The target is a type II toxin-antitoxin system HicA family toxin from Verrucomicrobiota.

Target sequence: MRLPRDVSGPELVKALRTLGYESTRQRGSHLRVTTQQGGQHHEVVPNHRSIKTGTLSGILKSIAAHHRMTVDELLAILKL

Starting nanobody: QVQLVESGGGLVQAGGSLRLSCAASRRVFIFMTMAWFRQAPGKEREFVAKISPNGDSTTYGDSVKGRFTISRDNAEYLVYLQMDSLKPEDTAVYYCAAEYNGPDSIRAGEFKYWGQGTQVTVSS

Predicted structure:
């Protein structure tokens, strides 16, 4: 598994719309998103120009687990 | 990894109809462009039809346009190929294929996931 580099918060939020995530209110340096697909699931995405690799990995693992897919499959869907 | 299984093939007389089904094993199906290809003996795989993940865009090969209809049921992870006005030239093994978000191309090499195929034989 190889994570994309230099992914911004806004880019990730835009890509997550494919999985039904809609942004709610921005709270400081974080973007809050929620999906109803496969049940309700919330995530918080740092609003940074480049999300740290460890933070990105944690977010992707959480999303993949909710949707019952691997991170590699999720990356293929998101095309970051 | 997603598995694709075709069904509904068989022997049918020219002018008849047949409906093929393709079942996907996993929910990732709803994010995939689905396609049908066919291959007659001694020929290359030929594009038949494709359908976008949400079902709102369809594309057909020239030889089947107006006679075949692709559709999908995302709740049941199924894609269908309704084949009407069948001709002996439609005789082939029909394959279900898939790719995430879907290529703009109709080439078989752009699709990563494939079923085993189902035989359709159209007799005169």
């Amino acid at each position: 598994m190889r994570l994309p580099r230099d992914v911004s918060g806004p880019e990730l939020v835009k890509a997550l719309r494919t999985l039904g995530y809609e942004s709610t209110r921005q709270r400081g340096s974080h973007l809050r998103v929620t999906t109803q697909q496969g049940g309700q699931h919330h995530e918080v995405v740092p609003n940074h120009r480049s999300i740290k690799t460890g933070t990105l990995s944690g977010i992707l693992k959480s999303i993949a687990a909710h949707h019952r897919m691997t991170v590699d499959e999720l990356l293929a869907i998101l095309k970051l | 990894q997603v598995q694709l299984v075709e069904s509904g093939g068989g022997l049918v007389q020219a002018g008849g109809s047949l409906r093929l089904s393709c079942a996907a094993s996993r929910r990732v199906f709803i994010f995939m462009t689905m396609a049908w290809f066919r291959q007659a003996p001694g020929k290359e795989r030929e594009f038949v039809a494709k359908i976008s993940p949400n079902g709102d865009s369809t594309t057909y090969g020239d030889s089947v346009k107006g006679r075949f209809t692709i559709s999908r049921d995302n709740a049941e992870y199924l894609v269908y190929l309704q084949m009407d006005s069948l001709k002996p030239e439609d005789t082939a093994v029909y394959y279900c294929a898939a790719e995430y978000n879907g290529p703009d191309s109709i080439r078989a090499g752009e699709f990563k996931y494939w079923g085993q195929g189902t035989q359709v034989t159209v007799s005169s």

Every structure here is predicted, and every statement about binding is inferred from those structures, with nothing measured.

The first step is V28T, in CDR1 (numbering is sequential along each chain). The binder's Val28 lies against target Met69 and Glu73. The substitution is favored by the calculation and becomes the running best. Thr28 keeps both contacts and adds target Ile77. Elsewhere, binder Arg27 settles against target Arg68 despite their like charges, and binder Glu99 gains a salt bridge to target Lys79. Threonine retains valine's branched shape, and its hydroxyl may better suit a site that is part hydrophobic and part charged.

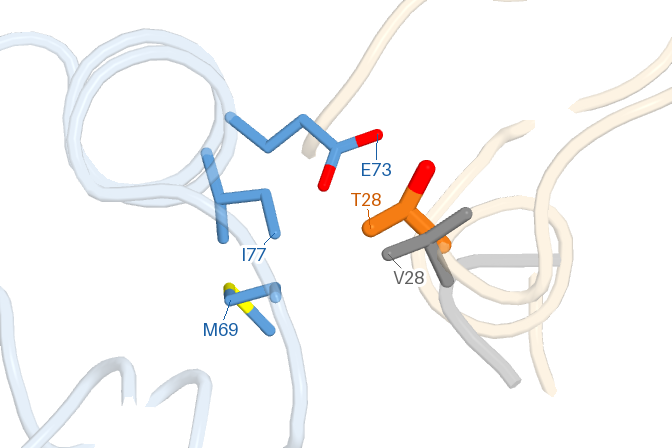
V28T beside target Met69, Glu73 and Ile77, with the old side chain gray, the new one orange and the target blue. Dashes in these pictures mark polar contacts in a single prediction; some don't hold up in repeat predictions, and the text doesn't count them.

Next comes N101S, in CDR3, where Asn101 touches target Thr18 and hydrogen-bonds to the backbone of Ile77. The change is predicted to be neutral and is not carried forward. Ser101 keeps the hydrogen bond and trades Thr18 for target Lys79, which suggests that either small polar residue can serve.

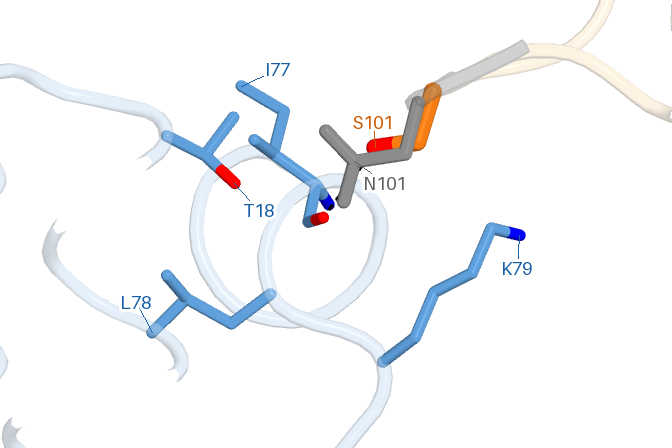
N101S near target Thr18, Ile77 and Lys79.

S57T and N101D are tried together. Ser57, in CDR2, has no lasting target contact, while Asn101 meets target Thr18 and the Ile77 backbone. The pair is strongly disfavored by the calculation and is dropped. No reliable complex is predicted. Aspartate lacks the side-chain hydrogen-bond donor that asparagine and serine share, which may matter here, though S57T could also contribute.

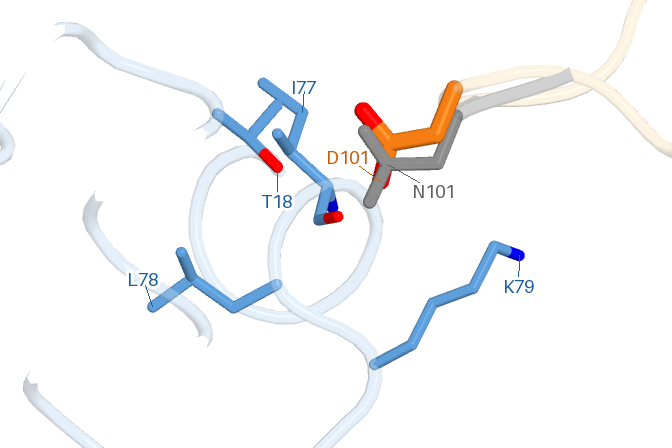
N101D overlaid on the earlier pose, near target Thr18, Ile77 and Lys79.

The following step combines Y100F and Y113V in CDR3. Tyr100 rests on target Ala76 and Ile77, and Tyr113 only grazes Ala76. The combination is predicted to be highly deleterious, leaving the nanobody's placement uncertain. Losing the Tyr100 hydroxyl may be costly, or Tyr113 may support the loop; the two cannot be separated.

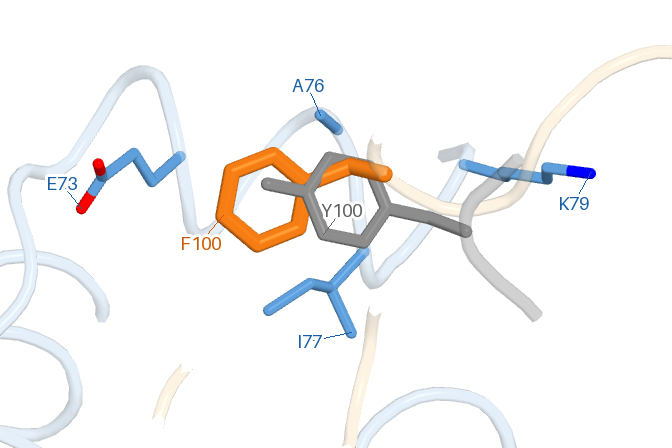
Y100F beside target Ala76, Ile77 and Lys79.

R26Y, R27K and E99I alter three charged binder residues. Arg26 in CDR1 forms a salt bridge with target Glu73, and Glu99 in CDR3 forms one with target Lys79. Arg27 touches target Arg68 and hydrogen-bonds to the His67 backbone. The calculation strongly disfavors the set and finds no dependable binding mode. Removing both salt bridges at once is a plausible cause.

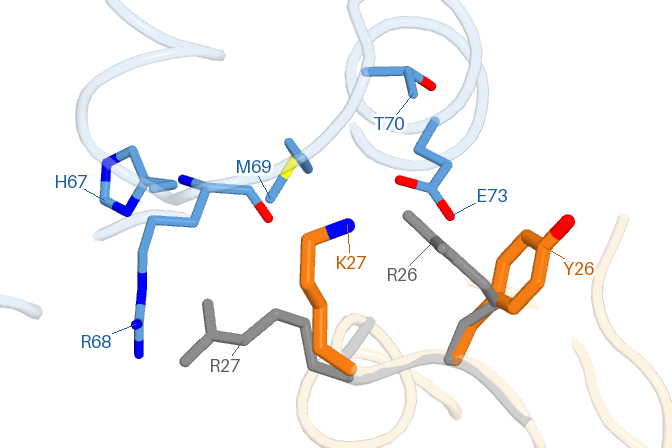
R26Y and R27K overlaid on the earlier pose, near target His67, Arg68 and Glu73.

Y100E, still on the V28T design, replaces only the ring that covers target Ala76 and Ile77. It is predicted to be severely deleterious, and no trustworthy interface emerges. A carboxylate is probably a poor partner for these nonpolar side chains, since burying it costs hydration without supplying an opposite charge.

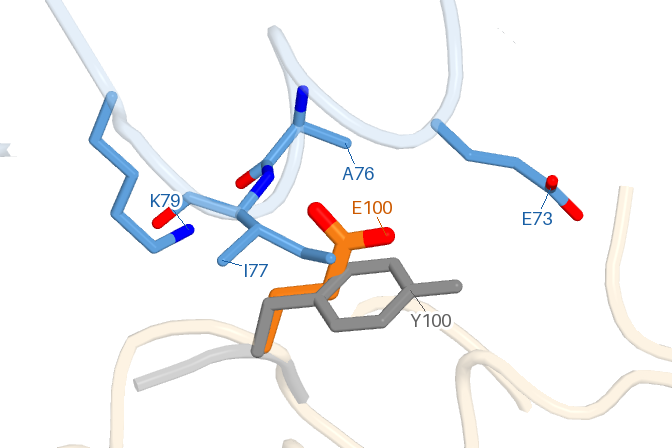
Y100E overlaid on the earlier pose, near target Glu73, Ala76 and Ile77.

In CDR1, R26W is paired with F31E. Arg26 bridges to target Glu73, and Phe31 sits against target Leu19, Met69 and Ile77. The variant is heavily disfavored by the calculation and cannot be placed with confidence. It removes a charge pair and introduces a charge at a hydrophobic patch, and either could account for the result.

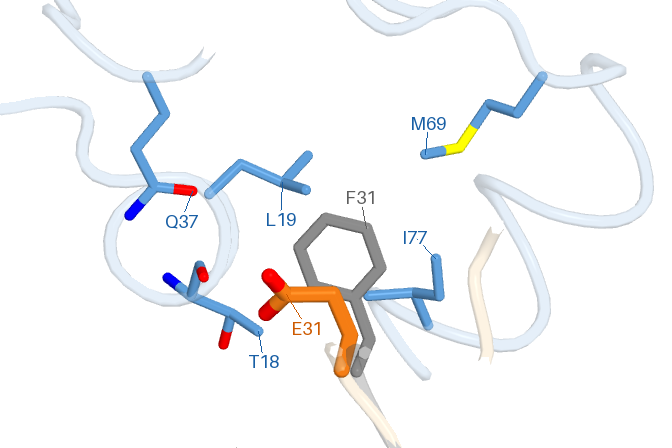
F31E overlaid on the earlier pose, near target Leu19, Met69 and Ile77.

T28Y and F31I change two binder residues that share target Met69 and Ile77, with Thr28 also reaching Glu73 and Phe31 reaching Leu19. Together they are predicted to be strongly deleterious. The new contacts are uncertain, but tyrosine may crowd position 28, and isoleucine may cover the patch less well than a ring.

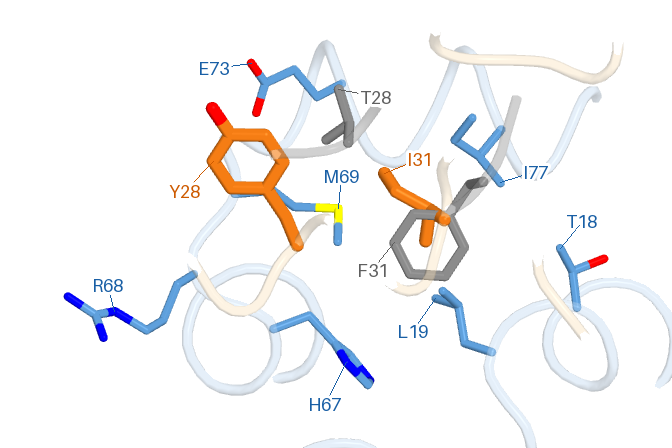
T28Y and F31I beside target Leu19, Met69, Glu73 and Ile77.

Another step makes R26N, R27S and Y100H. The arginines engage target Glu73, His67 and Arg68, while Tyr100 covers target Ala76 and Ile77. The calculation disfavors this variant by a wide margin and yields no convincing complex. The shorter, neutral CDR1 residues probably cannot replace the arginines' polar contacts, and histidine offers a smaller, more polar ring.

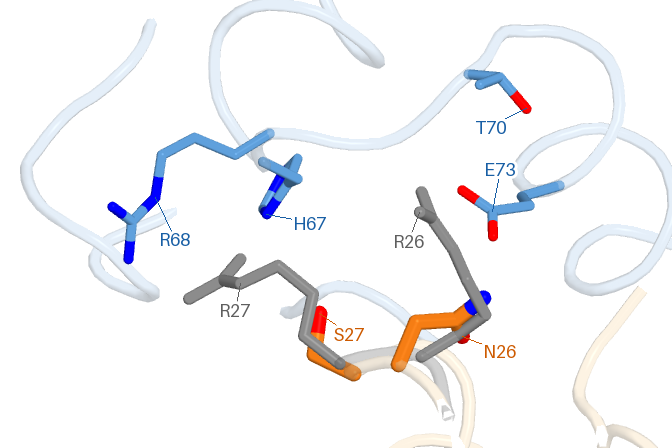
R26N and R27S overlaid on the earlier pose, near target His67, Arg68 and Glu73.

F31Y, Y100F and N101L involve three binder residues around target Ile77: the two rings lean on it, and Asn101 bonds to its backbone. The set is predicted to be highly deleterious, with the binding geometry unresolved. Leucine's side chain cannot hydrogen-bond, which is one possible explanation, although adding a hydroxyl at 31 or removing one at 100 could matter too.

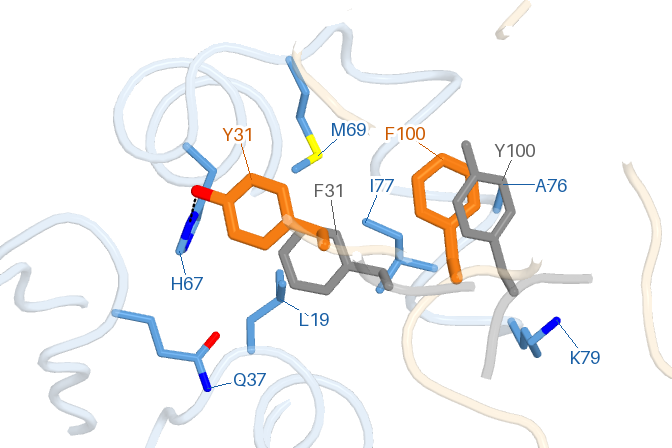
F31Y and Y100F beside target Leu19, Met69, Ala76 and Ile77.

F31W is then combined with G102A and S105A. Phe31 contacts target Leu19, Met69 and Ile77, whereas Gly102 and Ser105 in CDR3 make no consistent contact. The variant is predicted to be beneficial, and all three substitutions join V28T in the running best. Trp31 meets the same target residues, and neither alanine engages the target steadily. The larger ring may cover the hydrophobic patch more fully, or the alanines may stabilize the loop's shape; no variant isolates either effect.

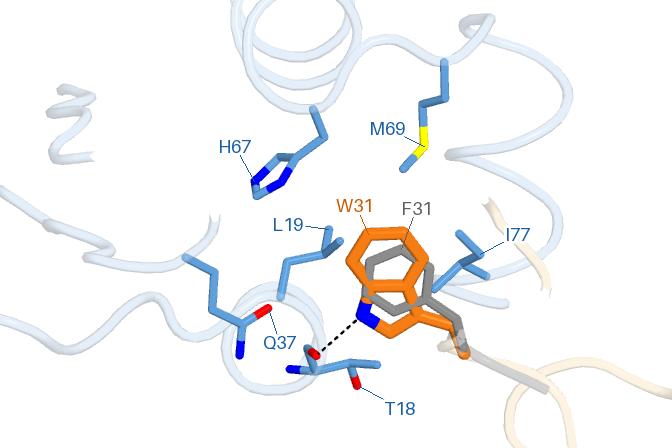
F31W beside target Leu19, Met69 and Ile77.

On this new background, T28G removes the side chain lying against target Met69, Glu73 and Ile77. It is strongly disfavored by the calculation, which no longer positions the nanobody reliably. Glycine probably leaves a gap at the interface and may also loosen CDR1.

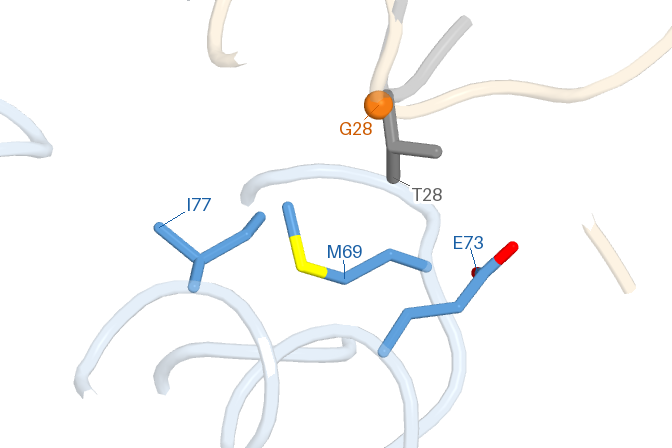
T28G overlaid on the earlier pose, near target Met69, Glu73 and Ile77.

Y100F returns alongside the reversion A102G. In the running best, Tyr100 touches target Ala76 and Ile77 and makes a backbone hydrogen bond with Lys79, while Ala102 has no stable contact. The pair is predicted to be strongly deleterious. Phe100 preserves those contacts and Gly102 adds none, although binder Thr28 loses touch with target Ile77. So small a difference does not readily explain so large an effect; the hydroxyl, loop stiffness or both may be involved.

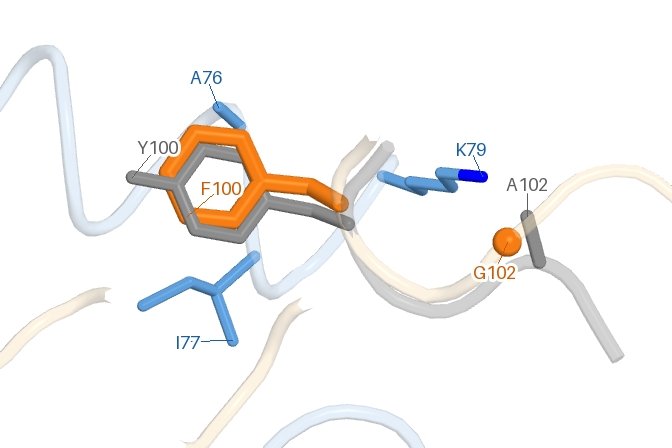
Y100F and A102G with target Ala76, Ile77 and Lys79.

R26K, R27K and Y100R replace the arginines facing target Glu73, His67 and Arg68, along with the tyrosine on target Ala76 and Ile77. The calculation heavily disfavors the result and gives no credible arrangement of the two chains. Lysine keeps the charge but may miss arginine's reach and hydrogen-bond geometry, and arginine at 100 brings a charge to a nonpolar surface.

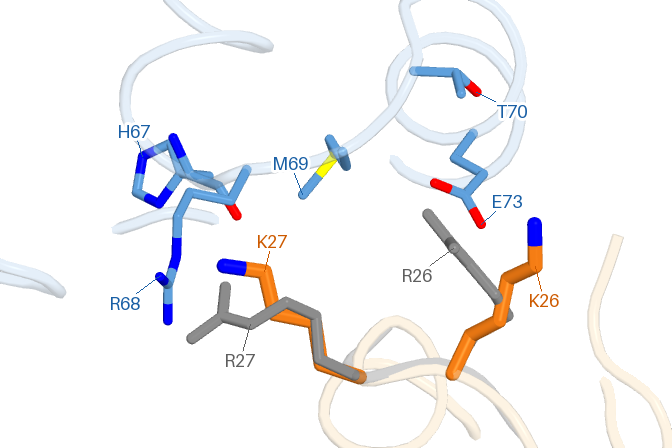
R26K and R27K overlaid on the earlier pose, near target His67, Arg68 and Glu73.

T28S and Y100N come next. Thr28 contacts target Met69, Glu73 and Ile77, and Tyr100 contacts target Ala76, Ile77 and Lys79. This step is predicted to be severely deleterious, and its interface is undefined. Both substitutions remove nonpolar surface next to Ile77, which likely weakens the packing.

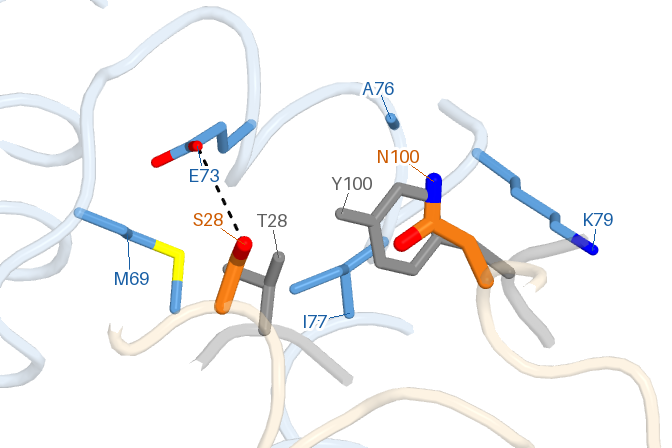
T28S and Y100N beside target Met69, Glu73, Ala76 and Ile77.

P53N is tried with N101S. Pro53, in CDR2, has no persistent target contact, and Asn101 in this background touches only target Lys79. The pair is favored by the calculation and is carried forward. Ser101 keeps the Lys79 contact and hydrogen-bonds to the backbone of target Ile77, while Asn53 makes no steady contact. N101S was neutral earlier, when asparagine already made that bond, so it may help here by restoring it. A contribution from P53N cannot be excluded.

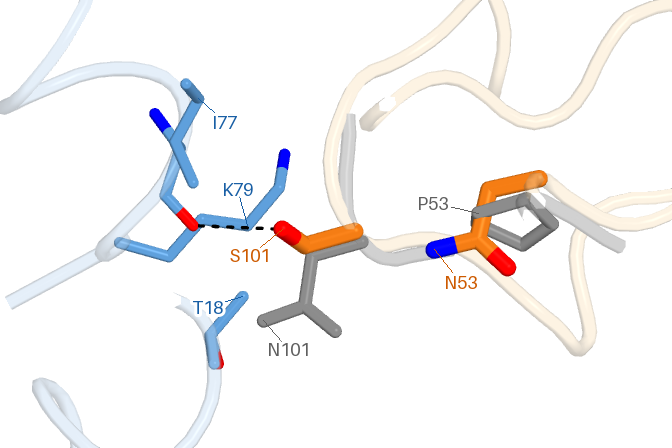
N101S and P53N with target Thr18, Ile77 and Lys79.

The best design overall carries V28T, F31W, P53N, N101S, G102A and S105A. The calculation strongly favors it over the starting nanobody and predicts its interface with confidence.

Final sequence: QVQLVESGGGLVQAGGSLRLSCAASRRTFIWMTMAWFRQAPGKEREFVAKISNNGDSTTYGDSVKGRFTISRDNAEYLVYLQMDSLKPEDTAVYYCAAEYSAPDAIRAGEFKYWGQGTQVTVSS

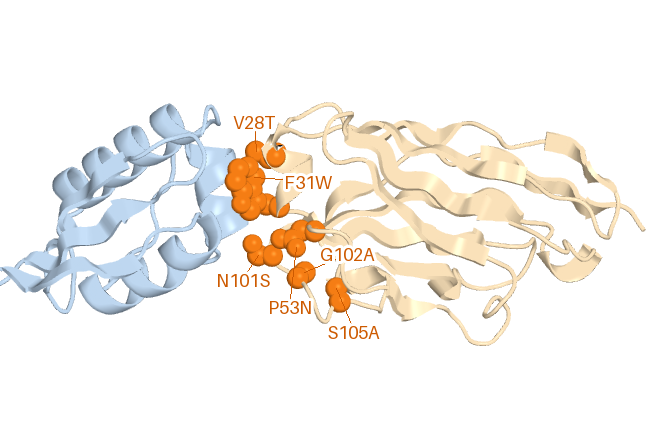
The whole final complex, with the target pale blue, the binder pale orange and side chains that differ from the start as orange spheres.

Against this target, the predictions favor a binder that covers the hydrophobic surface of Leu19, Met69, Ala76 and Ile77. On the binder, that means a large aromatic residue at 31, a compact, branched threonine at 28 and tyrosine at 100. Polar contacts surround this core: Arg26 pairs with target Glu73, Glu99 pairs with target Lys79, Arg27 bonds to the target's His67 backbone, and a small hydrogen-bond donor such as serine at 101 meets its Ile77 backbone.

The clearest things to avoid, each disfavored on its own, are glycine at 28 and glutamate at 100. Combined substitutions argue less directly against replacing the arginines or Glu99, putting a charged or smaller residue at 31, or using aspartate or leucine at 101. Every variant lacking Tyr100 is strongly disfavored, even those with phenylalanine, though that substitution is never tried alone.